# Mutating a nanobody against a Luteimonas monooxygenase

The target was antibiotic biosynthesis monooxygenase from Luteimonas.

Target sequence: MPTSHADARYGLTGTMRATPGNRDAVVALLLRDVAELKPAGCHLYVVGLDPEDADLIRVTEVWDSRQAHRDSLQLPSVRAAIAEAMPMLTGEFTRTEFSAVGGLGLPE

Starting nanobody, numbered sequentially along the chain: QVQLQESGGGLVQAGGSLRLSCAASGNLSSINYMGWYRQAPGKEREFVAGISGVITVIADSVKGRFTISRDNAKNTVYLQMNSLKPEDTAVYYCAALDYELWILYWGQGTQVTVSS

Backbone model:
Amino acid sequence: MPTSHADARYGLTGTMRATPGNRDAVVALLLRDVAELKPAGCHLYVVGLDPEDADLIRVTEVWDSRQAHRDSLQLPSVRAAIAEAMPMLTGEFTRTEFSAVGGLGLPE
Amino acid sequence: QVQLQESGGGLVQAGGSLRLSCAASGNLSSINYMGWYRQAPGKEREFVAGISGVITVIADSVKGRFTISRDNAKNTVYLQMNSLKPEDTAVYYCAALDYELWILYWGQGTQVTVSS
């Protein structure tokens, strides 16, 4: 069933690079407290391992809105995860936004 | 479009103290993390201390000797370095993360030299 673009949600996909040996530790921080994201307006939060680059982490997210995503960055749990992860990140990031018009597992 | 200016570096005797400052300017609306890193000659840059909101993280190698704090009114982050050792000699860099844009900004660095 096609979904109208007027119902589209905020999508975000990107990568971050861990310092050597630290990818699993960063992933653990990214997956800590994820239950708090749903009431903040998150519909999808996927953390993946790049199959060819042992330091690269992939993240894909879908939120009610850009504002819901911005507001989530102020949650104490999210701020703690950022502060704890940054020592293990190189600072290399990629980021792409998209309009999430639908998908299996997302509300219509 | 964020600029970071470190200051407070210099030459100090082992056992002494220094306080580094990092003043941030430009578009700071999405800056959610600031931290200190250091790089000794011939070594890779390493984390020293970071702050996001009220949460602070200190590297194990300097825990108990260094502390990080922030003055939001001045958009400035401080690194208080006590009980300095020759091993702390490095260029110290300030970094700031724009979490919305996913960009890590770096300062120019300030030299700290600890003599025995």
């Amino acid at each position: 069933m096609p979904t109208s673009h007027a119902d589209a949600r905020y999508g975000l996909t990107g990568t971050m690079r861990a310092t050597p040996g630290n990818r699993d530790a960063v992933v653990a921080l990214l997956l800590r407290d994820v239950a708090e994201l749903k009431p903040a307006g998150c519909h999808l939060y996927v953390v993946g391992l790049d199959p060819e680059d042992a330091d690269l982490i992939r993240v894909t997210e879908v939120w009610d809105s850009r504002q819901a995503h911005r507001d989530s960055l102020q949650l104490p749990s999210v701020r703690a995860a950022i502060a704890e992860a940054m020592p293990m990140l190189t600072g290399e990031f990629t980021r792409t936004e998209f309009s999430a018009v639908g998908g299996l597992g997302l509300p219509e | 479009q964020v600029q970071l200016q470190e200051s407070g570096g210099g030459l100090v005797q082992a056992g002494g103290s220094l306080r580094l400052s990092c003043a941030a300017s430009g578009n700071l609306s999405s800056i959610n993390y600031m931290g200190w890193y250091r790089q000794a000659p011939g070594k890779e840059r390493e984390f020293v201390a970071g702050i996001s909101g009220v949460i602070t993280v200190i590297a194990d190698s300097v825990k108990g000797r260094f502390t990080i704090s922030r003055d939001n009114a001045k958009n400035t982050v401080y690194l208080q370095m006590n009980s300095l050792k020759p091993e702390d000699t490095a260029v110290y860099y300030c970094a700031a993360l724009d979490y919305e844009l996913w960009i890590l900004y770096w300062g120019q660095g300030t030299q700290v030299t600890v003599s025995s």

All structures and outcomes here came from comparing computer predictions, and none was measured.

## 1. Tyr99 to Phe

Changing Tyr99 to Phe in the nanobody's CDR3 improved predicted binding. Both rings rested against the target's Leu73 and Ile82, so removing the hydroxyl probably suited this greasy patch. Nearby, binder Leu97 picked up target Met86, while binder Trp102 gained Met16 and lost Thr94. This variant became the current lead.

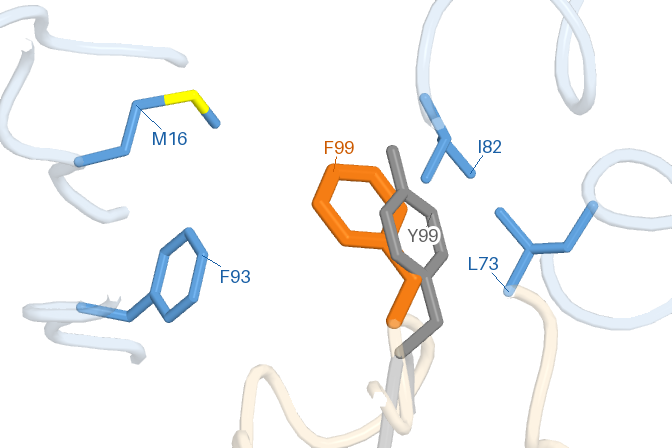
Tyr99 to Phe beside target Met16, Leu73, Ile82 and Phe93, with the old side chain gray, the new one orange and the target blue. Dashes in these pictures mark polar contacts in a single prediction; the text follows the consensus of the predictions, so the two can differ.

## 2. Glu100 to Asp

Shortening CDR3's Glu100 to Asp left predicted binding unchanged. Glu had formed a salt bridge with target Arg70 and a backbone hydrogen bond to Arg95. Asp kept both and added a salt bridge to Arg66, while binder Ser30 and Asn32 gained contacts with Arg70 and Leu73. These additions brought no clear benefit, and Glu stayed.

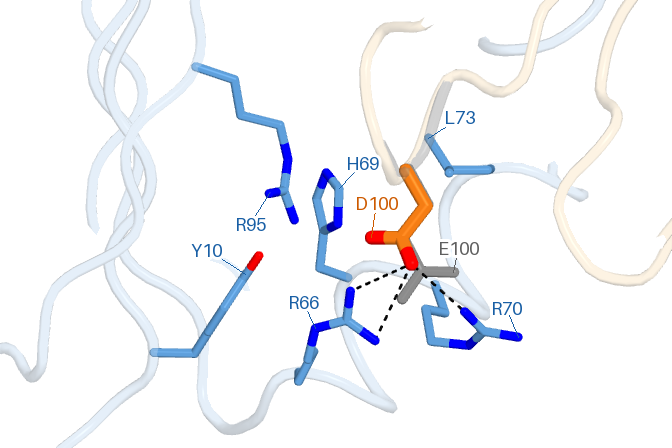
Glu100 to Asp near target Arg66, Arg70 and Arg95.

## 3. Ser29 to Ile

With Ser29 mutated to Ile in CDR1, the nanobody was about as likely to bind, by the model. Neither residue touched the target consistently, so the added hydrophobic surface apparently had nothing to cover. Ser was retained.

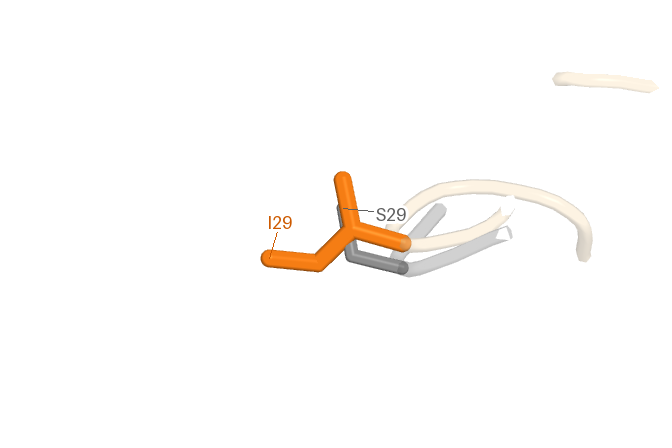
Ser29 to Ile, with no target residue near enough to draw.

## 4. Ser52 to Ala and Glu100 to Asp

Pairing Ser52 to Ala in CDR2 with Glu100 to Asp made no real difference to predicted binding. Ser had touched target Arg79 and Ala83, whereas Ala touched only Ala83. Asp again bridged to both Arg66 and Arg70. Since Asp alone had been neutral, the serine hydroxyl seemed dispensable. Neither mutation was kept.

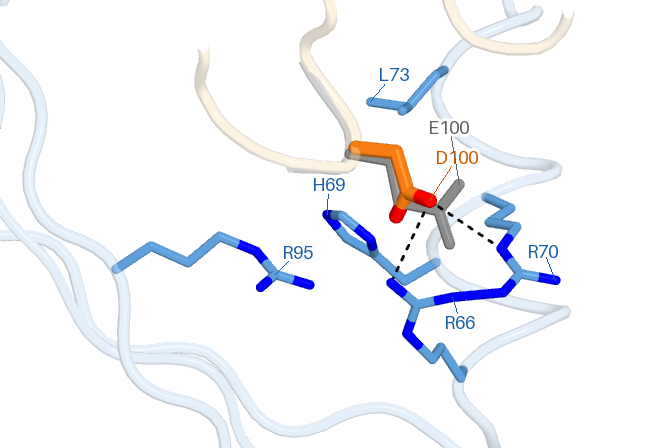
Glu100 to Asp near target Arg66, His69, Arg70 and Arg95.

## 5. Trp102 to Phe

Replacing CDR3's Trp102 with Phe reduced predicted binding. Trp had spread across the target's strands, touching Leu12, Gly14, Thr15, Met16, Phe93 and Arg95, but Phe reached only the last two. The single ring was probably too small for this surface. A new hydrogen bond from binder Asn32 to the target's Leu73 backbone did not compensate, and Trp stayed.

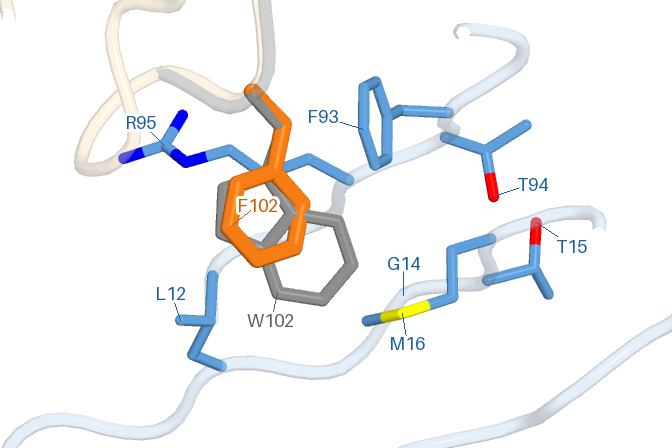
Trp102 to Phe beside target Leu12, Gly14, Met16, Phe93 and Arg95.

## 6. Ile31 to Met and Val57 to Arg

Together, Ile31 to Met in CDR1 and Val57 to Arg in CDR2 made the nanobody much less likely to bind, by the model. Met reached target Leu73 and Gln74, where Ile had made no lasting contact. Arg kept Val's contacts with target Ala83 and Glu84 and formed a salt bridge to the latter.

Binder Tyr37 also gained a hydrogen bond to the target's Met86 backbone, while binder Ile55 lost Ala83. These mostly favorable-looking changes did not explain the drop, and neither mutation could be blamed alone. Both were discarded.

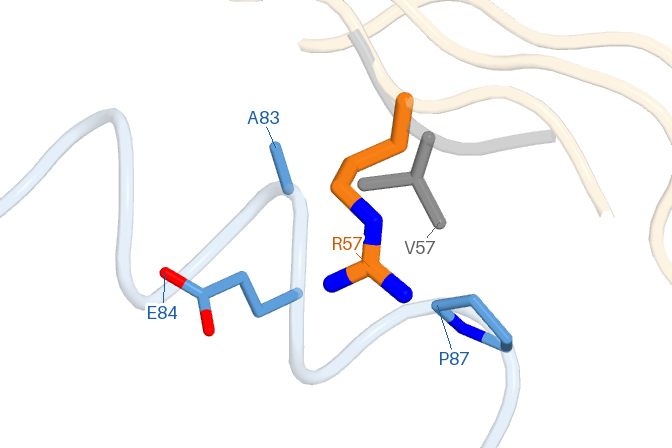
Val57 to Arg near target Ala83, Glu84 and Pro87.

## 7. Asn32 to Val and Tyr33 to Trp

Two CDR1 mutations, Asn32 to Val and Tyr33 to Trp, improved predicted binding. Asn had only grazed target Leu73, Arg79 and Ile82, whereas Val packed against all three and made a backbone hydrogen bond to Arg79. Trp kept Tyr's contacts with target Ala83 and Met86 and added Ile82. Binder Phe99 also gained target Phe93.

The pair likely covered this largely hydrophobic helical surface more fully, though their shares could not be separated here. Both entered the current lead.

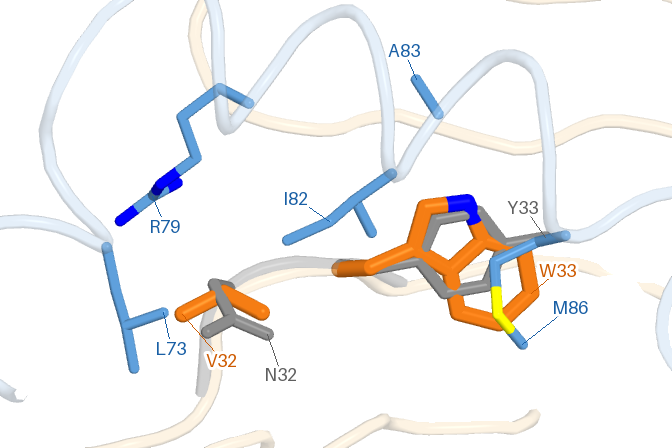
Asn32 to Val and Tyr33 to Trp beside target Leu73, Arg79, Ile82, Ala83 and Met86.

## 8. Trp33 to Phe

Predicted binding was reduced when Trp33 was changed to Phe. Like the original Tyr, Phe touched target Ala83 and Met86 but missed Ile82. This suggested that the reach of Trp's double ring had contributed to the previous gain, and Trp was retained.

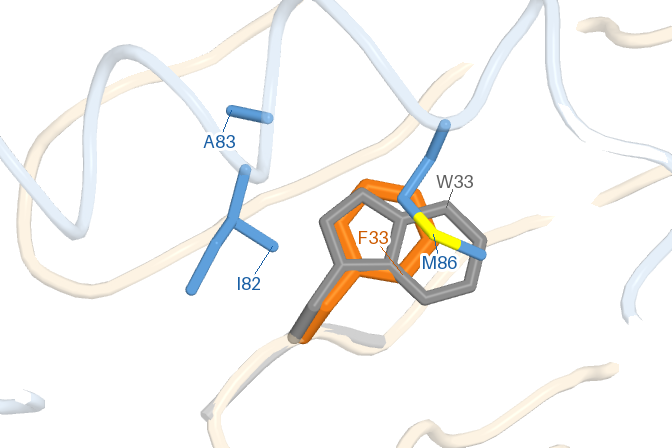
Trp33 to Phe beside target Ile82, Ala83 and Met86.

## 9. Trp102 to Met

Mutating Trp102 to Met left the nanobody less likely to bind, by the model. Met held on to target Phe93 and Arg95 but gave up Leu12, Gly14 and Met16. Binder Phe99 and Leu104 also lost target Phe93 and Gly91, respectively. A flexible hydrophobic chain apparently could not replace the broad, flat ring, so Trp stayed.

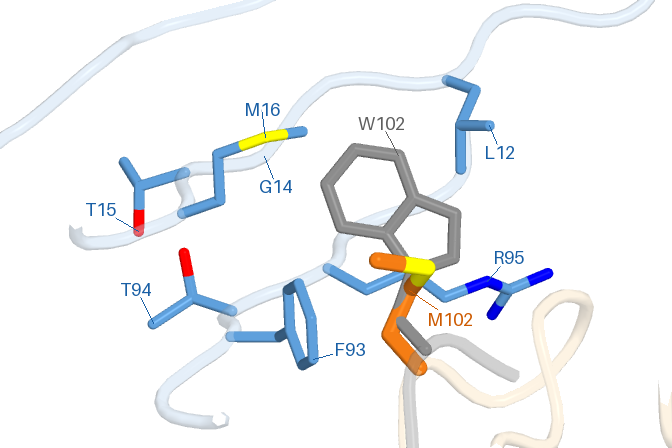
Trp102 to Met beside target Leu12, Gly14, Met16, Phe93 and Arg95.

## 10. Leu104 to Trp

Enlarging CDR3's Leu104 to Trp sharply reduced predicted binding. Trp kept Leu's contacts with target Met86 and Gly91 and added Phe93. However, binder Phe99 lost Phe93, and binder Val32 stopped packing against Arg79. The larger ring may have disturbed its neighbors' fit, and it was not kept.

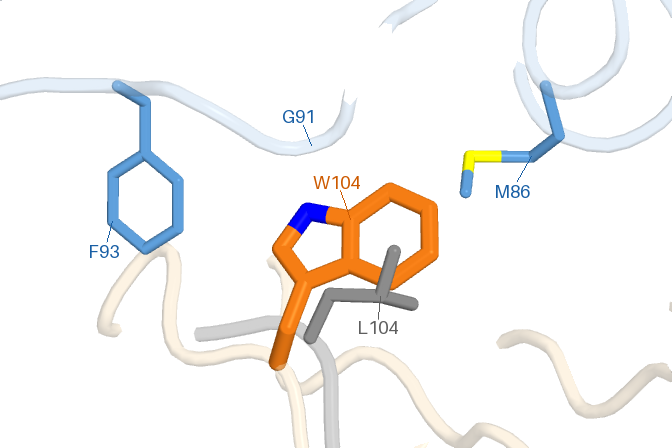
Leu104 to Trp beside target Met86, Gly91 and Phe93.

## 11. Ser52 to Arg

With Ser52 changed to Arg, the model made binding far less likely. Ser had touched only target Arg79 in the current lead, while Arg also met Ala80 and Ala83, and the nanobody shifted on the target. Binder Val32 and Trp33 both lost Ile82, and Ile55 lost Ala80, although Tyr37 and Phe99 found new contacts.

Placing a long, positive side chain against the target's positive Arg79 was a plausible cause. Ser stayed.

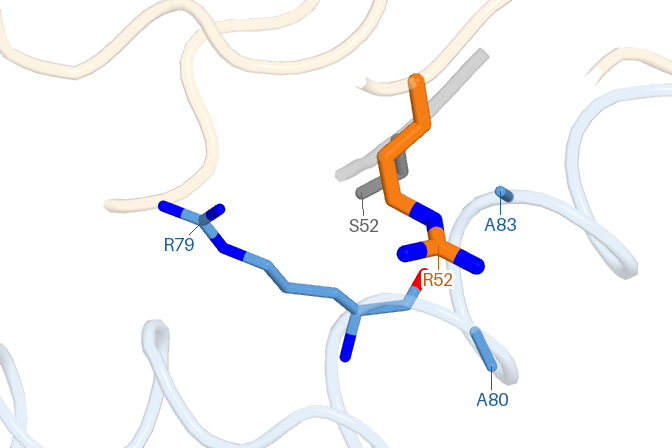
Ser52 to Arg beside target Arg79, Ala80 and Ala83.

## 12. Trp102 to Phe

Trp102 to Phe, now made alongside Val32 and Trp33, greatly reduced predicted binding. Phe again kept only target Phe93 and Arg95, leaving Leu12, Gly14 and Met16 behind. This time binder Phe99 also lost Phe93, as it had with Met102, hinting that Trp helped position the rest of CDR3. The current lead was retained.

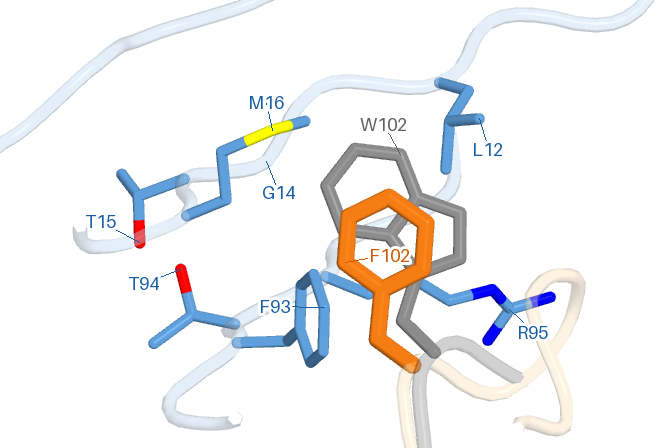
Trp102 to Phe near target Leu12, Gly14, Thr15, Met16 and Phe93.

## 13. Glu100 to Gln

Predicted binding was essentially unchanged by Glu100 to Gln. The neutral amide lost the salt bridge to target Arg70 but hydrogen-bonded to Tyr10, His69 and the Arg70 backbone. Its own backbone bond to Arg95 survived. Either the new bonds compensated or the salt bridge had mattered little, and Glu stayed.

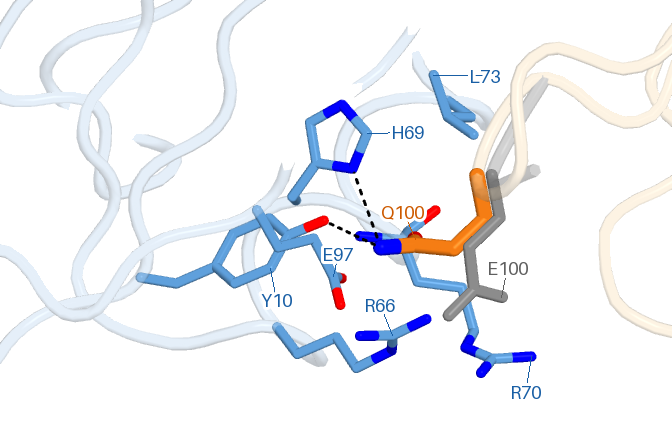
Glu100 to Gln near target Tyr10, His69 and Arg70.

## 14. Phe99 to Pro

Swapping Phe99 for Pro left the nanobody about equally likely to bind, by the model. Pro still touched target Leu73 and Ile82 but lost Met16 and Phe93, and binder Val32 lost Ile82. A nonpolar group at this spot therefore seemed sufficient, even without an aromatic ring. Phe remained in the current lead.

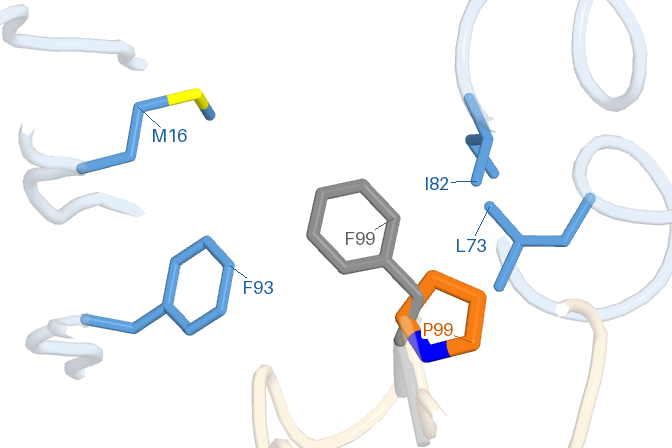
Phe99 to Pro beside target Met16, Leu73, Ile82 and Phe93.

## 15. Ser52 to Leu and Ile55 to Leu

Combining Ser52 to Leu with Ile55 to Leu in CDR2 left predicted binding about the same. Leu52 kept target Arg79 and added Ile82, while Leu55 kept Ala83 and traded Ala80 for Arg79. Binder Tyr37 and Phe99 gained contacts, but Val32 stopped packing against Arg79 and Ile82, and Trp33 lost Ala83.

The leucines seemed mainly to redistribute packing along one helix, and neither was kept. Their tolerance suggested that bulk alone had not been Arg52's problem.

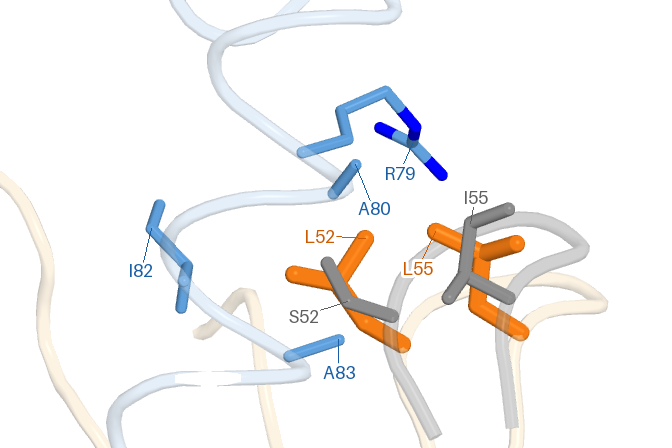
Ser52 to Leu and Ile55 to Leu beside target Arg79, Ala80, Ile82 and Ala83.

## 16. Glu100 to Gly

Removing the side chain with Glu100 to Gly left predicted binding effectively unchanged. The salt bridge and packing with target Arg70 disappeared, and binder Phe99 lost Ile82, but the backbone hydrogen bond to Arg95 persisted. Glu's side chain had apparently contributed little overall. Gly was not adopted.

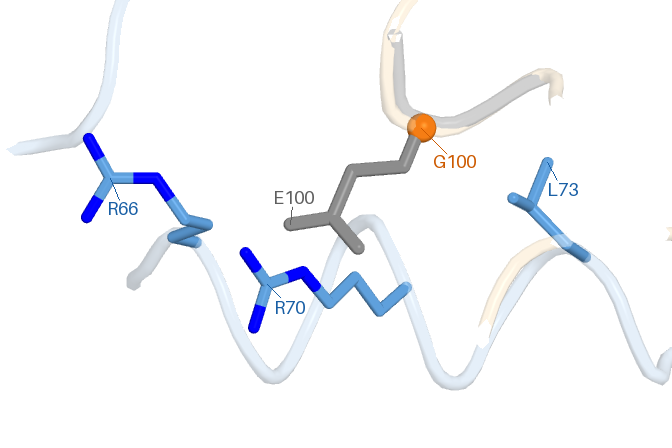
Glu100 to Gly near target Arg66, Arg70 and Leu73.

## 17. Glu100 to Asp

Glu100 to Asp, this time with Val32 and Trp33 present, improved predicted binding. Asp kept Glu's contacts with target Arg70 and Arg95 and added the salt bridge to Arg66, while binder Phe99 lost Ile82.

Pairing with two arginines may have helped, but Asp had made the same contacts in variants 2 and 4 without benefit. The new CDR1 may have mattered, though the contacts did not show how. Asp was kept.

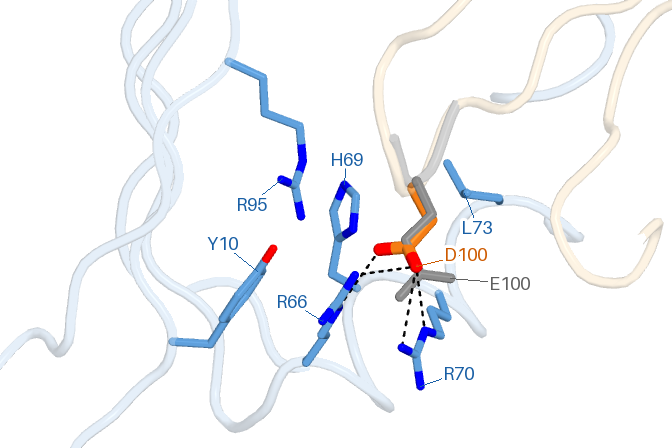
Glu100 to Asp near target Tyr10, Arg66, Arg70 and Arg95.

## What the target wants from a binder

The best design was variant 17, carrying Val32, Trp33, Phe99 and Asp100. By the model, it was far more likely to bind than the starting nanobody, and its interface was predicted with confidence.

Final sequence: QVQLQESGGGLVQAGGSLRLSCAASGNLSSIVWMGWYRQAPGKEREFVAGISGVITVIADSVKGRFTISRDNAKNTVYLQMNSLKPEDTAVYYCAALDFDLWILYWGQGTQVTVSS

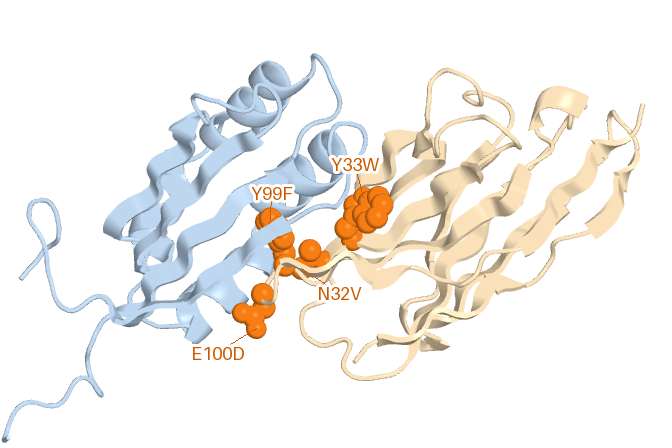
The final complex, with the target pale blue, the binder pale orange and side chains differing from the start as orange spheres.

The predictions favored broad hydrophobic coverage of two target surfaces. On the strands, binder position 102 needed Trp to span Leu12, Gly14, Met16, Phe93 and Arg95. On the helices, Val32 and Trp33 together covered Leu73, Arg79, Ile82, Ala83 and Met86. Position 99 favored a nonpolar residue against Leu73, with Phe preferred to Tyr and Pro comparable to Phe. Binder Phe47, Ile55, Val57, Leu97 and Leu104 supplied the surrounding packing.

Position 100 was permissive, with every residue tried keeping the backbone bond to target Arg95. Asp, facing Arg66 and Arg70, was favored only after CDR1 had changed. Position 52 tolerated the uncharged residues tried.

The predictions argued against shrinking either binder tryptophan, enlarging Leu104 to Trp, placing Arg52 beside the target's Arg79, or combining Met31 with Arg57. Extra contacts at a mutated residue were a poor guide to predicted binding, especially when its neighbors lost theirs.